# Mutating a nanobody against a Pseudomonadota transcriptional regulator

The target is a transcriptional regulator from Pseudomonadota, or possibly one domain of it: MRHQTIDEVATVSFLKRLFGGGGGGAAKQAAAVEYKGFSIRPDPFPSGNQFQTAGVIEKEIGGEPKVHRFIRADRHGTREDAENFAIEKGKQIIDEQGDRLFG

The starting nanobody, numbered sequentially rather than by an antibody scheme, is: QVQLVESGGGLVQAGGSLRLSCAASGRITSNYSMGWFRQAQGKEREFVATIEWSTGRTYYTNSVKGRFTISRDDATNTVYLQMNSLKPEDTAIYYCAAGRLTYDGGGLPDSIFDYWGQGTQVTVSS

The two are predicted to dock like this:
């Protein structure tokens, strides 16, 4: 097995990084936003001189952490703008799909 | 668990065509995207094409637009990459990938995808 893309292990490790490491720290990290029982974490990345919109939607279902990633083509001049836009898009995805997002 | 098996690679003359297939065993749902990446010797793995399972929407890296077409068959959980007008620069190992992802363009890091095939070699001779 060259790469183990085990959903369970990757999902648990990701959630620990999201919730366990940095929630109250001094370093500025993208804050997760709670929405209709989901957690949305903006995660834009540099693209040229701008930031491309991206984020992660999470929810615990049946004791299992579930994760969905989204990337949009939209780019913004500041990281803060990209983060705000990612939250808006995350809410839109949740409104459209709900729990089916993980299913 | 999703397992991906690529096929259809081989040796072809420049200007020729190949069709790659990637069969997914396991559950593929409407929230998945599947796609192709490639890695030439000595280079980083790069995005080639993706298809969003629920919508059929496709995206391509600029160097393959107009030459490559990605498509899917829902009944068999299979993704295809039709590669036309092949160039020596297309020589690479082609990898199928799948993950729970909503994507509508721009950069696409390979770290997003959860499942990967073992790869199939495409060699384009001049």
């Amino acid at each position: 097995m060259r790469h183990q893309t085990i959903d369970e292990v990757a999902t648990v490790s990701f959630l620990k990084r999201l919730f366990g490491g940095g929630g109250g720290g001094a370093a500025k990290q993208a804050a997760a936003v709670e929405y209709k029982g989901f957690s949305i974490r903006p995660d834009p990345f540099p693209s040229g001189n701008q930031f491309q919109t991206a984020g992660v939607i999470e929810k615990e279902i049946g004791g299992e952490p579930k994760v969905h990633r989204f990337i949009r083509a939209d780019r913004h001049g500041t990281r803060e703008d990209a983060e705000n836009f990612a939250i808006e898009k995350g809410k839109q995805i949740i409104d459209e799909q709900g729990d089916r997002l993980f299913g | 668990q999703v397992q991906l098996v690529e096929s259809g690679g081989g040796l072809v003359q420049a200007g020729g065509s190949l069709r790659l297939s990637c069969a997914a065993s396991g559950r593929i749902t409407s929230n998945y995207s599947m796609g192709w990446f490639r890695q030439a010797q000595g280079k980083e793995r790069e995005f080639v094409a993706t298809i969003e399972w629920s919508t059929g929407r496709t995206y391509y890296t600029n160097s393959v637009k107009g030459r490559f077409t990605i498509s899917r068959d829902d009944a068999t959980n299979t993704v295809y990459l039709q590669m036309n007008s092949l160039k020596p620069e297309d020589t690479a190992i082609y990898y199928c990938a799948a993950g729970r992802l909503t994507y509508d363009g721009g950069g696409l890091p390979d770290s997003i995808f959860d499942y990967w095939g073992q790869g199939t070699q495409v060699t384009v001779s001049s």

Every structure and effect here is computed rather than measured, with outcomes resting on a prediction model's score for the interface.

## Gly105Ile

What does isoleucine do at position 105 of the binder's CDR3 loop? It is predicted to be damaging relative to the starting design, our baseline. Gly105 hydrogen bonds through its backbone to target Gln52, whereas the variant cannot be placed reliably. A branched side chain may crowd or distort the loop.

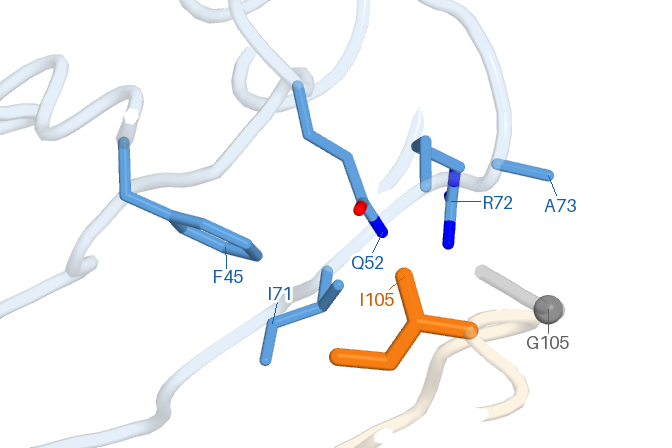
Gly105Ile overlaid on the baseline pose, with the old residue gray, the new one orange, and target residues including Gln52 and Ile71 blue. The close-ups each come from a single predicted structure, whose polar contacts are dashed; the text goes by what most predictions agree on, which may be fewer bonds.

## Tyr32Phe + Tyr103Leu

What if two binder tyrosines become purely hydrophobic residues? The variant is inferior by the score. Tyr103 in CDR3 rests against target Ile71, while Tyr32 in CDR1 has no stable partner. That makes Tyr103Leu a natural suspect, but the new pose is uncertain and either mutation could contribute.

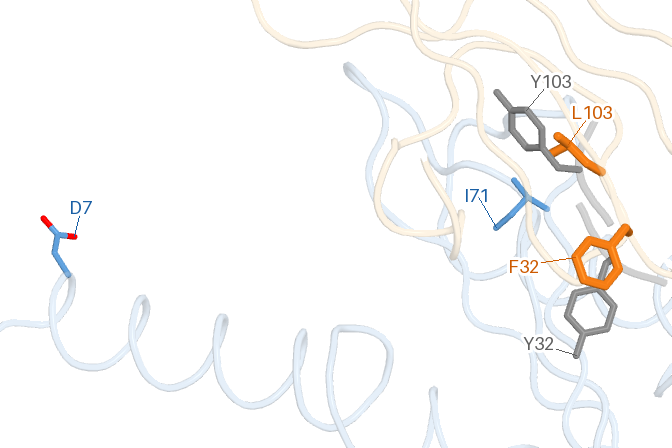
Tyr32Phe + Tyr103Leu, with target Asp7 and Ile71.

## Gly106Gln

How does glutamine fare at CDR3 position 106? The prediction is that it damages the interface. Gly106 only grazes target Gln52, Ala73 and Arg75, yet replacing it leaves no dependable pose. Glycine's flexibility may matter more here than its contacts.

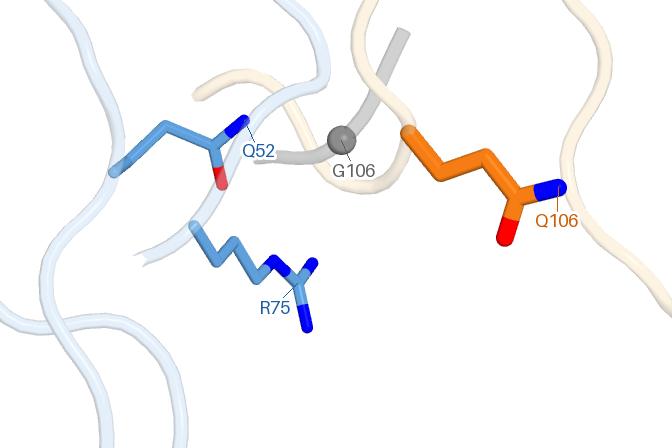
Gly106Gln, with target Gln52 and Arg75.

## Ser30Asp + Tyr115Phe

What comes of adding a charge to CDR1 and removing a hydroxyl from CDR3? The pair is predicted to be tolerated, with no gain to carry forward. Binder Ser30 brushes target Arg100 and Tyr115 makes no lasting contact, so there may be little to lose, although the variant's placement is uncertain.

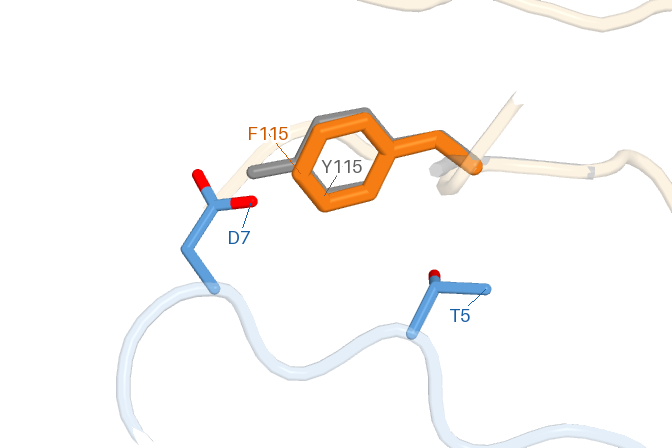
Tyr115Phe on the baseline pose, with target Thr5 and Asp7.

## Arg100Gln

What happens when the binder's Arg100, in CDR3, becomes neutral glutamine? The score is essentially unchanged, and the baseline stays. Glutamine loses the hydrogen bond to the backbone of target Phe102 but keeps the main-chain pairing with target Arg69. The positive charge appears dispensable.

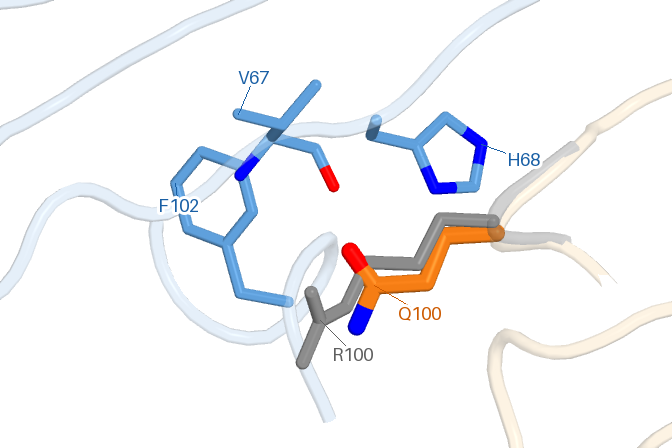
Arg100Gln, with the old binder overlaid on the new pose beside target Val67, His68 and Phe102.

## Tyr103Val

How does valine compare with tyrosine at binder position 103? It is inferior by the score. Tyrosine lies against target Ile71, while the valine variant has no trustworthy pose. Valine is hydrophobic too, but may be unable to cover the same surface.

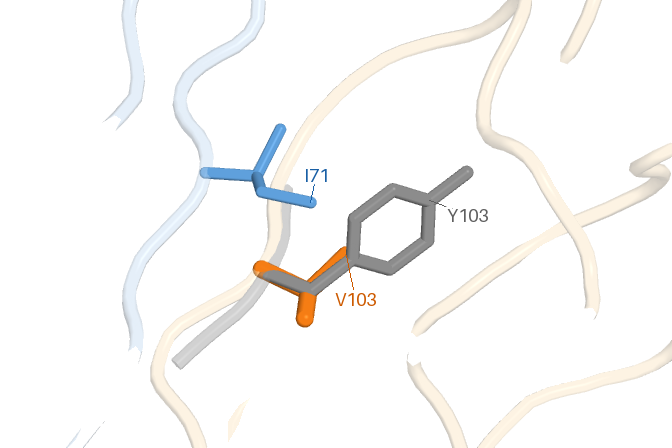
Tyr103Val beside target Ile71.

## Tyr103Ile

And isoleucine at the same position? This is also predicted to be damaging, and again no reliable pose emerges. Leucine, valine and isoleucine have now all appeared in inferior variants, suggesting that tyrosine's ring, reach or hydroxyl offers something beside target Ile71 that they lack.

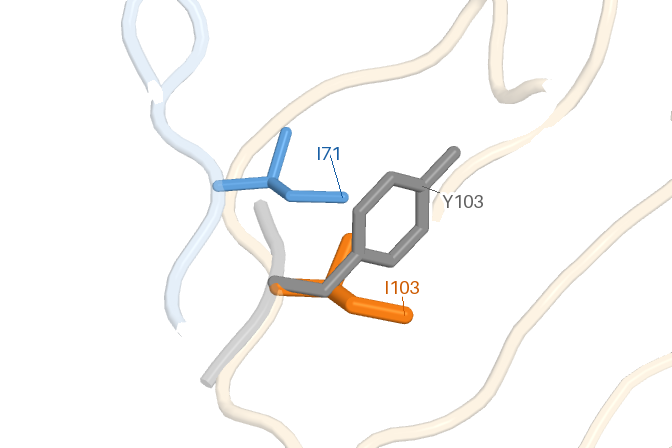
Tyr103Ile beside target Ile71.

## Arg100Leu

What does a hydrophobic residue do at binder position 100? Leucine is predicted to be tolerated, without displacing the baseline. It keeps the backbone pairing with target Arg69 and trades the hydrogen bond to target Phe102 for packing against that residue and His68.

The pose also shifts. Binder Asn31 bonds to target Gln97 and releases the backbone of target Leu101, binder Thr102 reaches target Ile93, and binder Leu101 leaves target Ile71. These gains and losses may cancel.

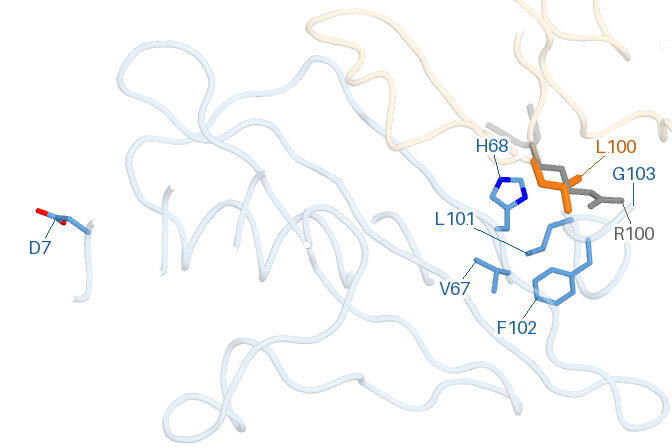
Arg100Leu, with target residues including Val67, His68 and Phe102.

## Thr29Asn + Arg100Tyr

What about tyrosine at binder position 100, together with asparagine in CDR1? The combination is inferior by the score. In the baseline, Thr29 touches the target's terminal Gly103, and binder Arg100 bonds to target Arg69 and Phe102. The variant's contacts are too uncertain to show which mutation is responsible.

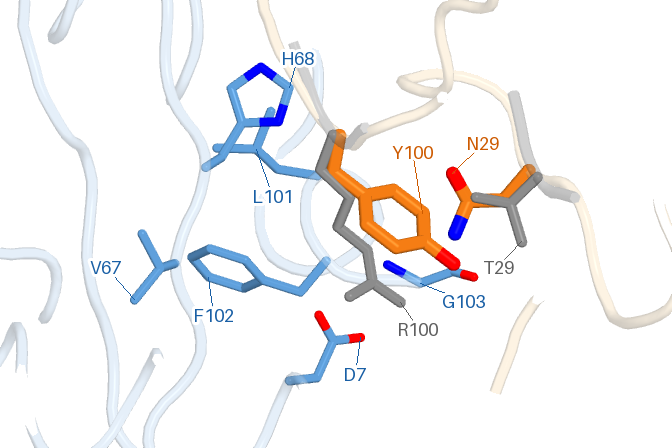
Thr29Asn + Arg100Tyr on the baseline pose, with target residues including His68, Phe102 and Gly103.

## Asp104Glu

Does lengthening an acidic CDR3 side chain by one carbon matter? It is predicted to be damaging. Asp104 pairs backbones with target Ile71, leans on Arg72 and hydrogen bonds to the backbone of Ala73, all near the target's negatively charged Asp74. Glutamate gives no clear pose; its extra reach might spoil that geometry or increase repulsion.

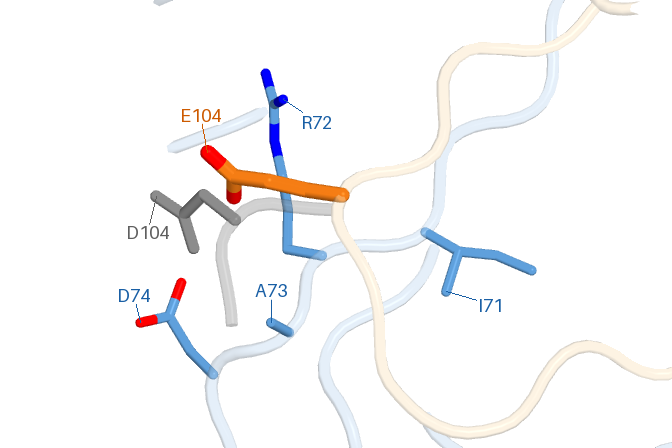
Asp104Glu, with target Ile71, Arg72, Ala73 and Asp74.

## Asn31Asp + Arg100Leu

How does Arg100Leu behave alongside an aspartate in CDR1? This variant is inferior by the score. Since Arg100Leu alone is tolerated, Asn31Asp is implicated, at least in this pairing. Asn31 hydrogen bonds to the backbones of target Arg100 and Leu101, and aspartate cannot donate such bonds. Without a settled pose, that explanation remains an inference.

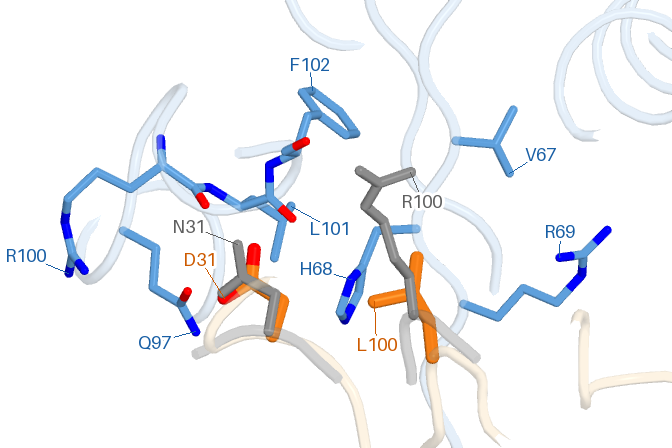
Asn31Asp + Arg100Leu on the baseline pose, with target residues including His68, Arg100 and Leu101.

## Tyr32Asn

What follows when Tyr32 in CDR1 becomes small and polar? The mutation is predicted to be damaging, and the binder's placement becomes doubtful. Tyr32 has no consistent target contact, so contacts do not explain this result. Its ring might support the binder's own loops.

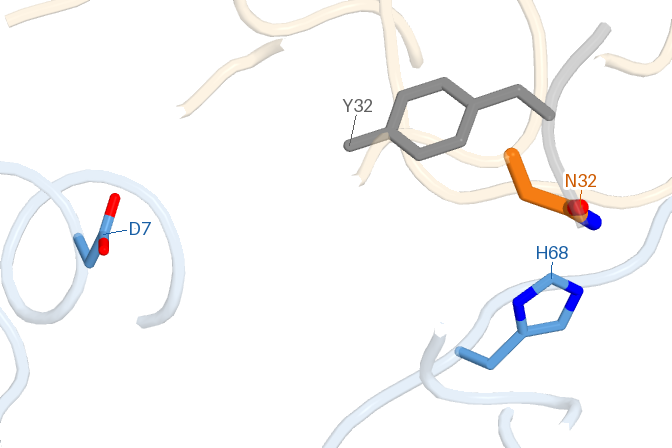
Tyr32Asn, with target Asp7 and His68.

## Gly105Phe + Leu108Lys

How does CDR3 respond to a new ring and a positive charge? The variant is inferior by the score. Gly105 normally bonds to target Gln52 and Leu108 skims target Ile71, but neither replacement can be located reliably. Bulk at 105 may again be the trouble, though the lysine could share the blame.

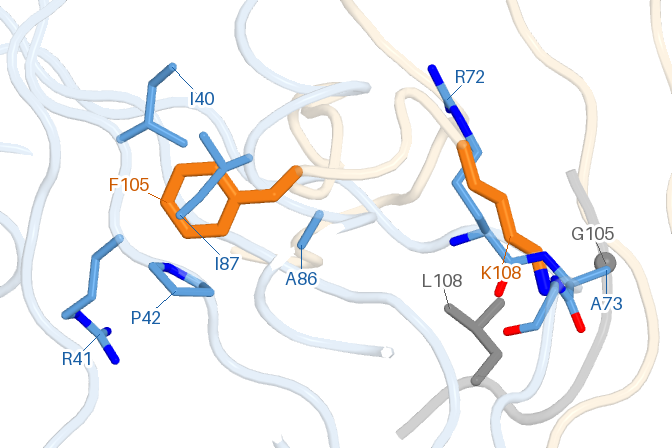
Gly105Phe + Leu108Lys on the baseline pose, with target residues including Arg41, Arg72 and Asp74.

## Thr102Leu + Pro109Ile

What do two larger hydrophobic side chains do in CDR3? Together they are predicted to be damaging. Thr102 hydrogen bonds to target His68, pairs with the backbones of Arg69 and Ile71, and touches Phe70, while Pro109 sits against target Phe45. The variant has no convincing pose, perhaps because it lacks threonine's hydroxyl, proline's rigidity or both.

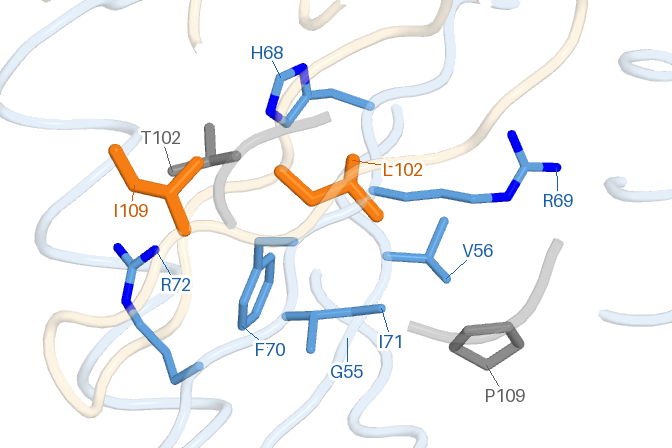
Thr102Leu + Pro109Ile on the baseline pose, with target residues including His68, Phe70 and Ile71.

## Ile112Tyr

What does tyrosine do at CDR3 position 112? It is predicted to be strongly advantageous, and this variant becomes the baseline. Isoleucine packs against target Arg69 and Ile71. Tyrosine keeps both contacts, adds target Ala54, and hydrogen bonds to the side chain and backbone of target Asp43.

The likely reason is that the ring covers a largely nonpolar patch while carrying a hydroxyl to its polar edge. Elsewhere, binder Arg100 gains a bond to the backbone of target Leu101, and binder Leu101 loses contact with target Ile71.

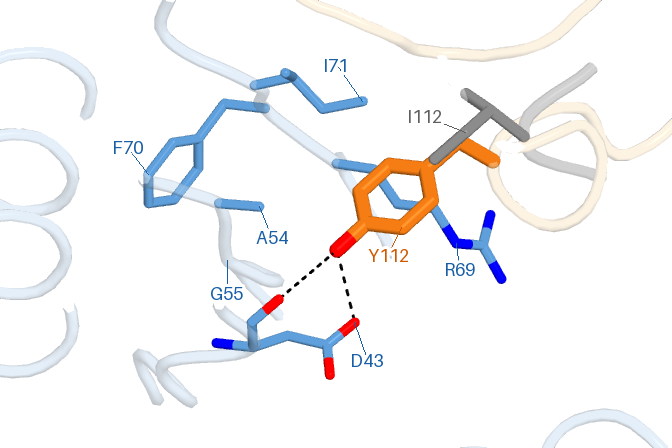
Ile112Tyr, with target residues including Asp43, Ala54, Arg69 and Ile71.

## Asn31Ser + Gly107Tyr

What if a CDR1 residue shrinks while a CDR3 glycine becomes aromatic? The pair is superior by the score, and both mutations join the baseline. Ser31 still touches target Leu101, but its hydrogen bond moves from that residue's backbone to the backbone of target Gly103. Tyr107 retains glycine's main-chain bond to target Gln52 and adds packing against target Phe45.

Meanwhile, binder Arg100 loses its bond to target Leu101, and binder Leu101 leaves target Phe70. The new aromatic contact could explain the gain, but neither mutation is tested alone.

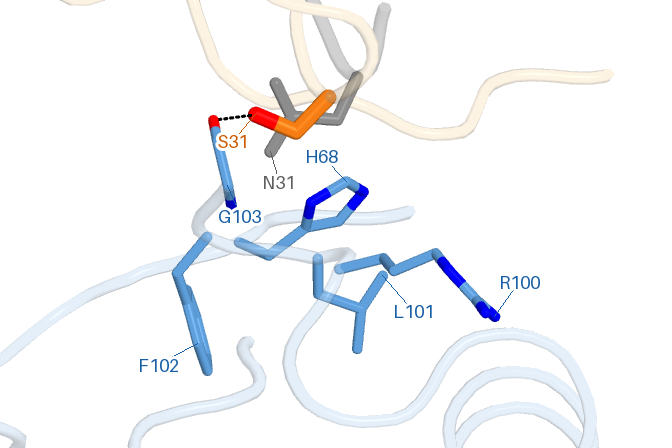
Asn31Ser, with target residues including Leu101, Phe102 and Gly103.

## Ser31Asp + Gly105Arg

How do charges fare at binder positions 31 and 105? They are predicted to be severely damaging, so the baseline holds. Ser31 bonds to target Gly103 and Gly105 to target Gln52, whereas the variant lacks a credible pose. Aspartate may be repelled by the end of the target chain, and arginine may not fit the loop. Both ideas agree with earlier variants, but the effects cannot be separated.

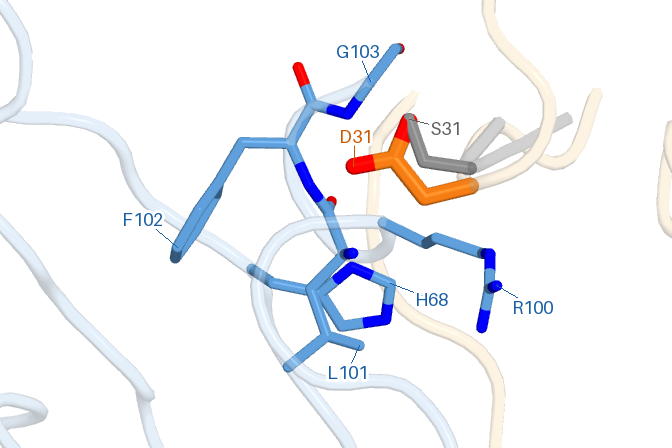
Ser31Asp on the baseline pose, with target residues including Leu101 and Gly103.

## Thr29Ser + Glu52Arg

What results from trimming a methyl group in CDR1 and reversing a charge in CDR2? The variant is superior by the score and becomes the baseline. Ser29 keeps threonine's hydrogen bond to the backbone of target Gly103 but loses its packing there. Binder position 52 has no steady partner before or after. Binder Asp104 also gives up packing against target Arg72 and its bond to Ala73, so these changes offer no clear explanation for the gain.

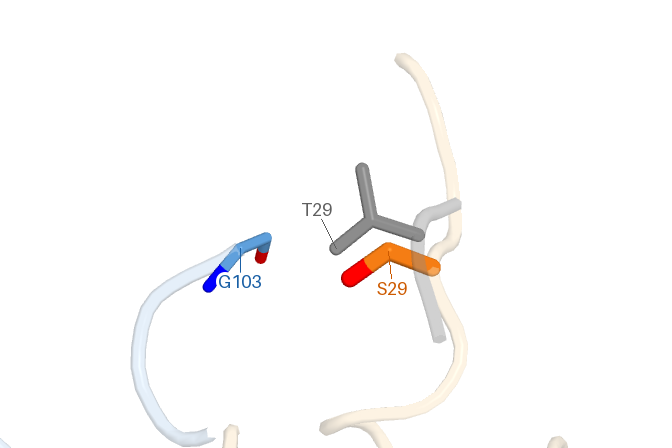
Thr29Ser beside target Gly103.

## Thr29Ser + Asn31Ser + Glu52Arg + Gly107Tyr + Ile112Tyr

The best design overall carries these five mutations: QVQLVESGGGLVQAGGSLRLSCAASGRISSSYSMGWFRQAQGKEREFVATIRWSTGRTYYTNSVKGRFTISRDDATNTVYLQMNSLKPEDTAIYYCAAGRLTYDGGYLPDSYFDYWGQGTQVTVSS

It is far superior to the start by the score, and its interface is predicted with confidence. In this model, binder Asp104 and Asp114 form salt bridges with target Arg72 and Arg69, respectively.

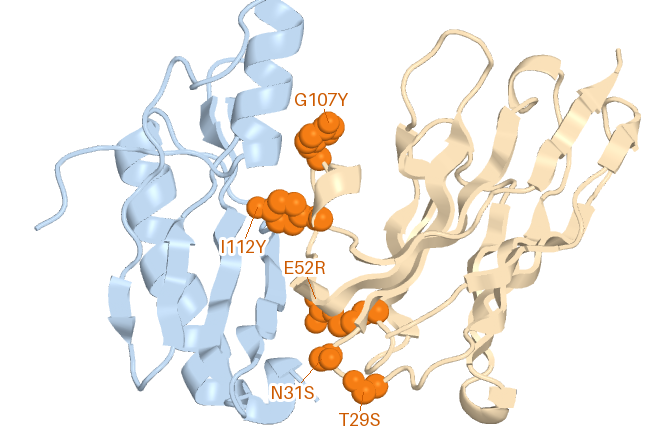
The final complex, with the target pale blue, the binder pale orange and side chains that differ from the start as orange spheres.

## What this target wants from a binder

The predictions favor a CDR3 whose backbone, at positions 100, 102 and 104, pairs with the target strand at Arg69 and Ile71. Position 100 accepts arginine, glutamine or leucine, whereas Thr102, Tyr103 and Asp104 are best kept. The clearest gain comes from Tyr112, which combines packing with a hydrogen bond to target Asp43. The favored design also sets Tyr107 and Pro109 against target Phe45, Asp114 against target Arg69, and small hydroxyl-bearing residues at 29 and 31 beside target Gly103.

The predictions disfavor replacing binder Gly105 or Gly106 with larger residues, putting aliphatic side chains at 103, lengthening Asp104, and exchanging Tyr32 for asparagine. Aspartate at 31 also looks unfavorable, though that evidence comes only from paired mutations.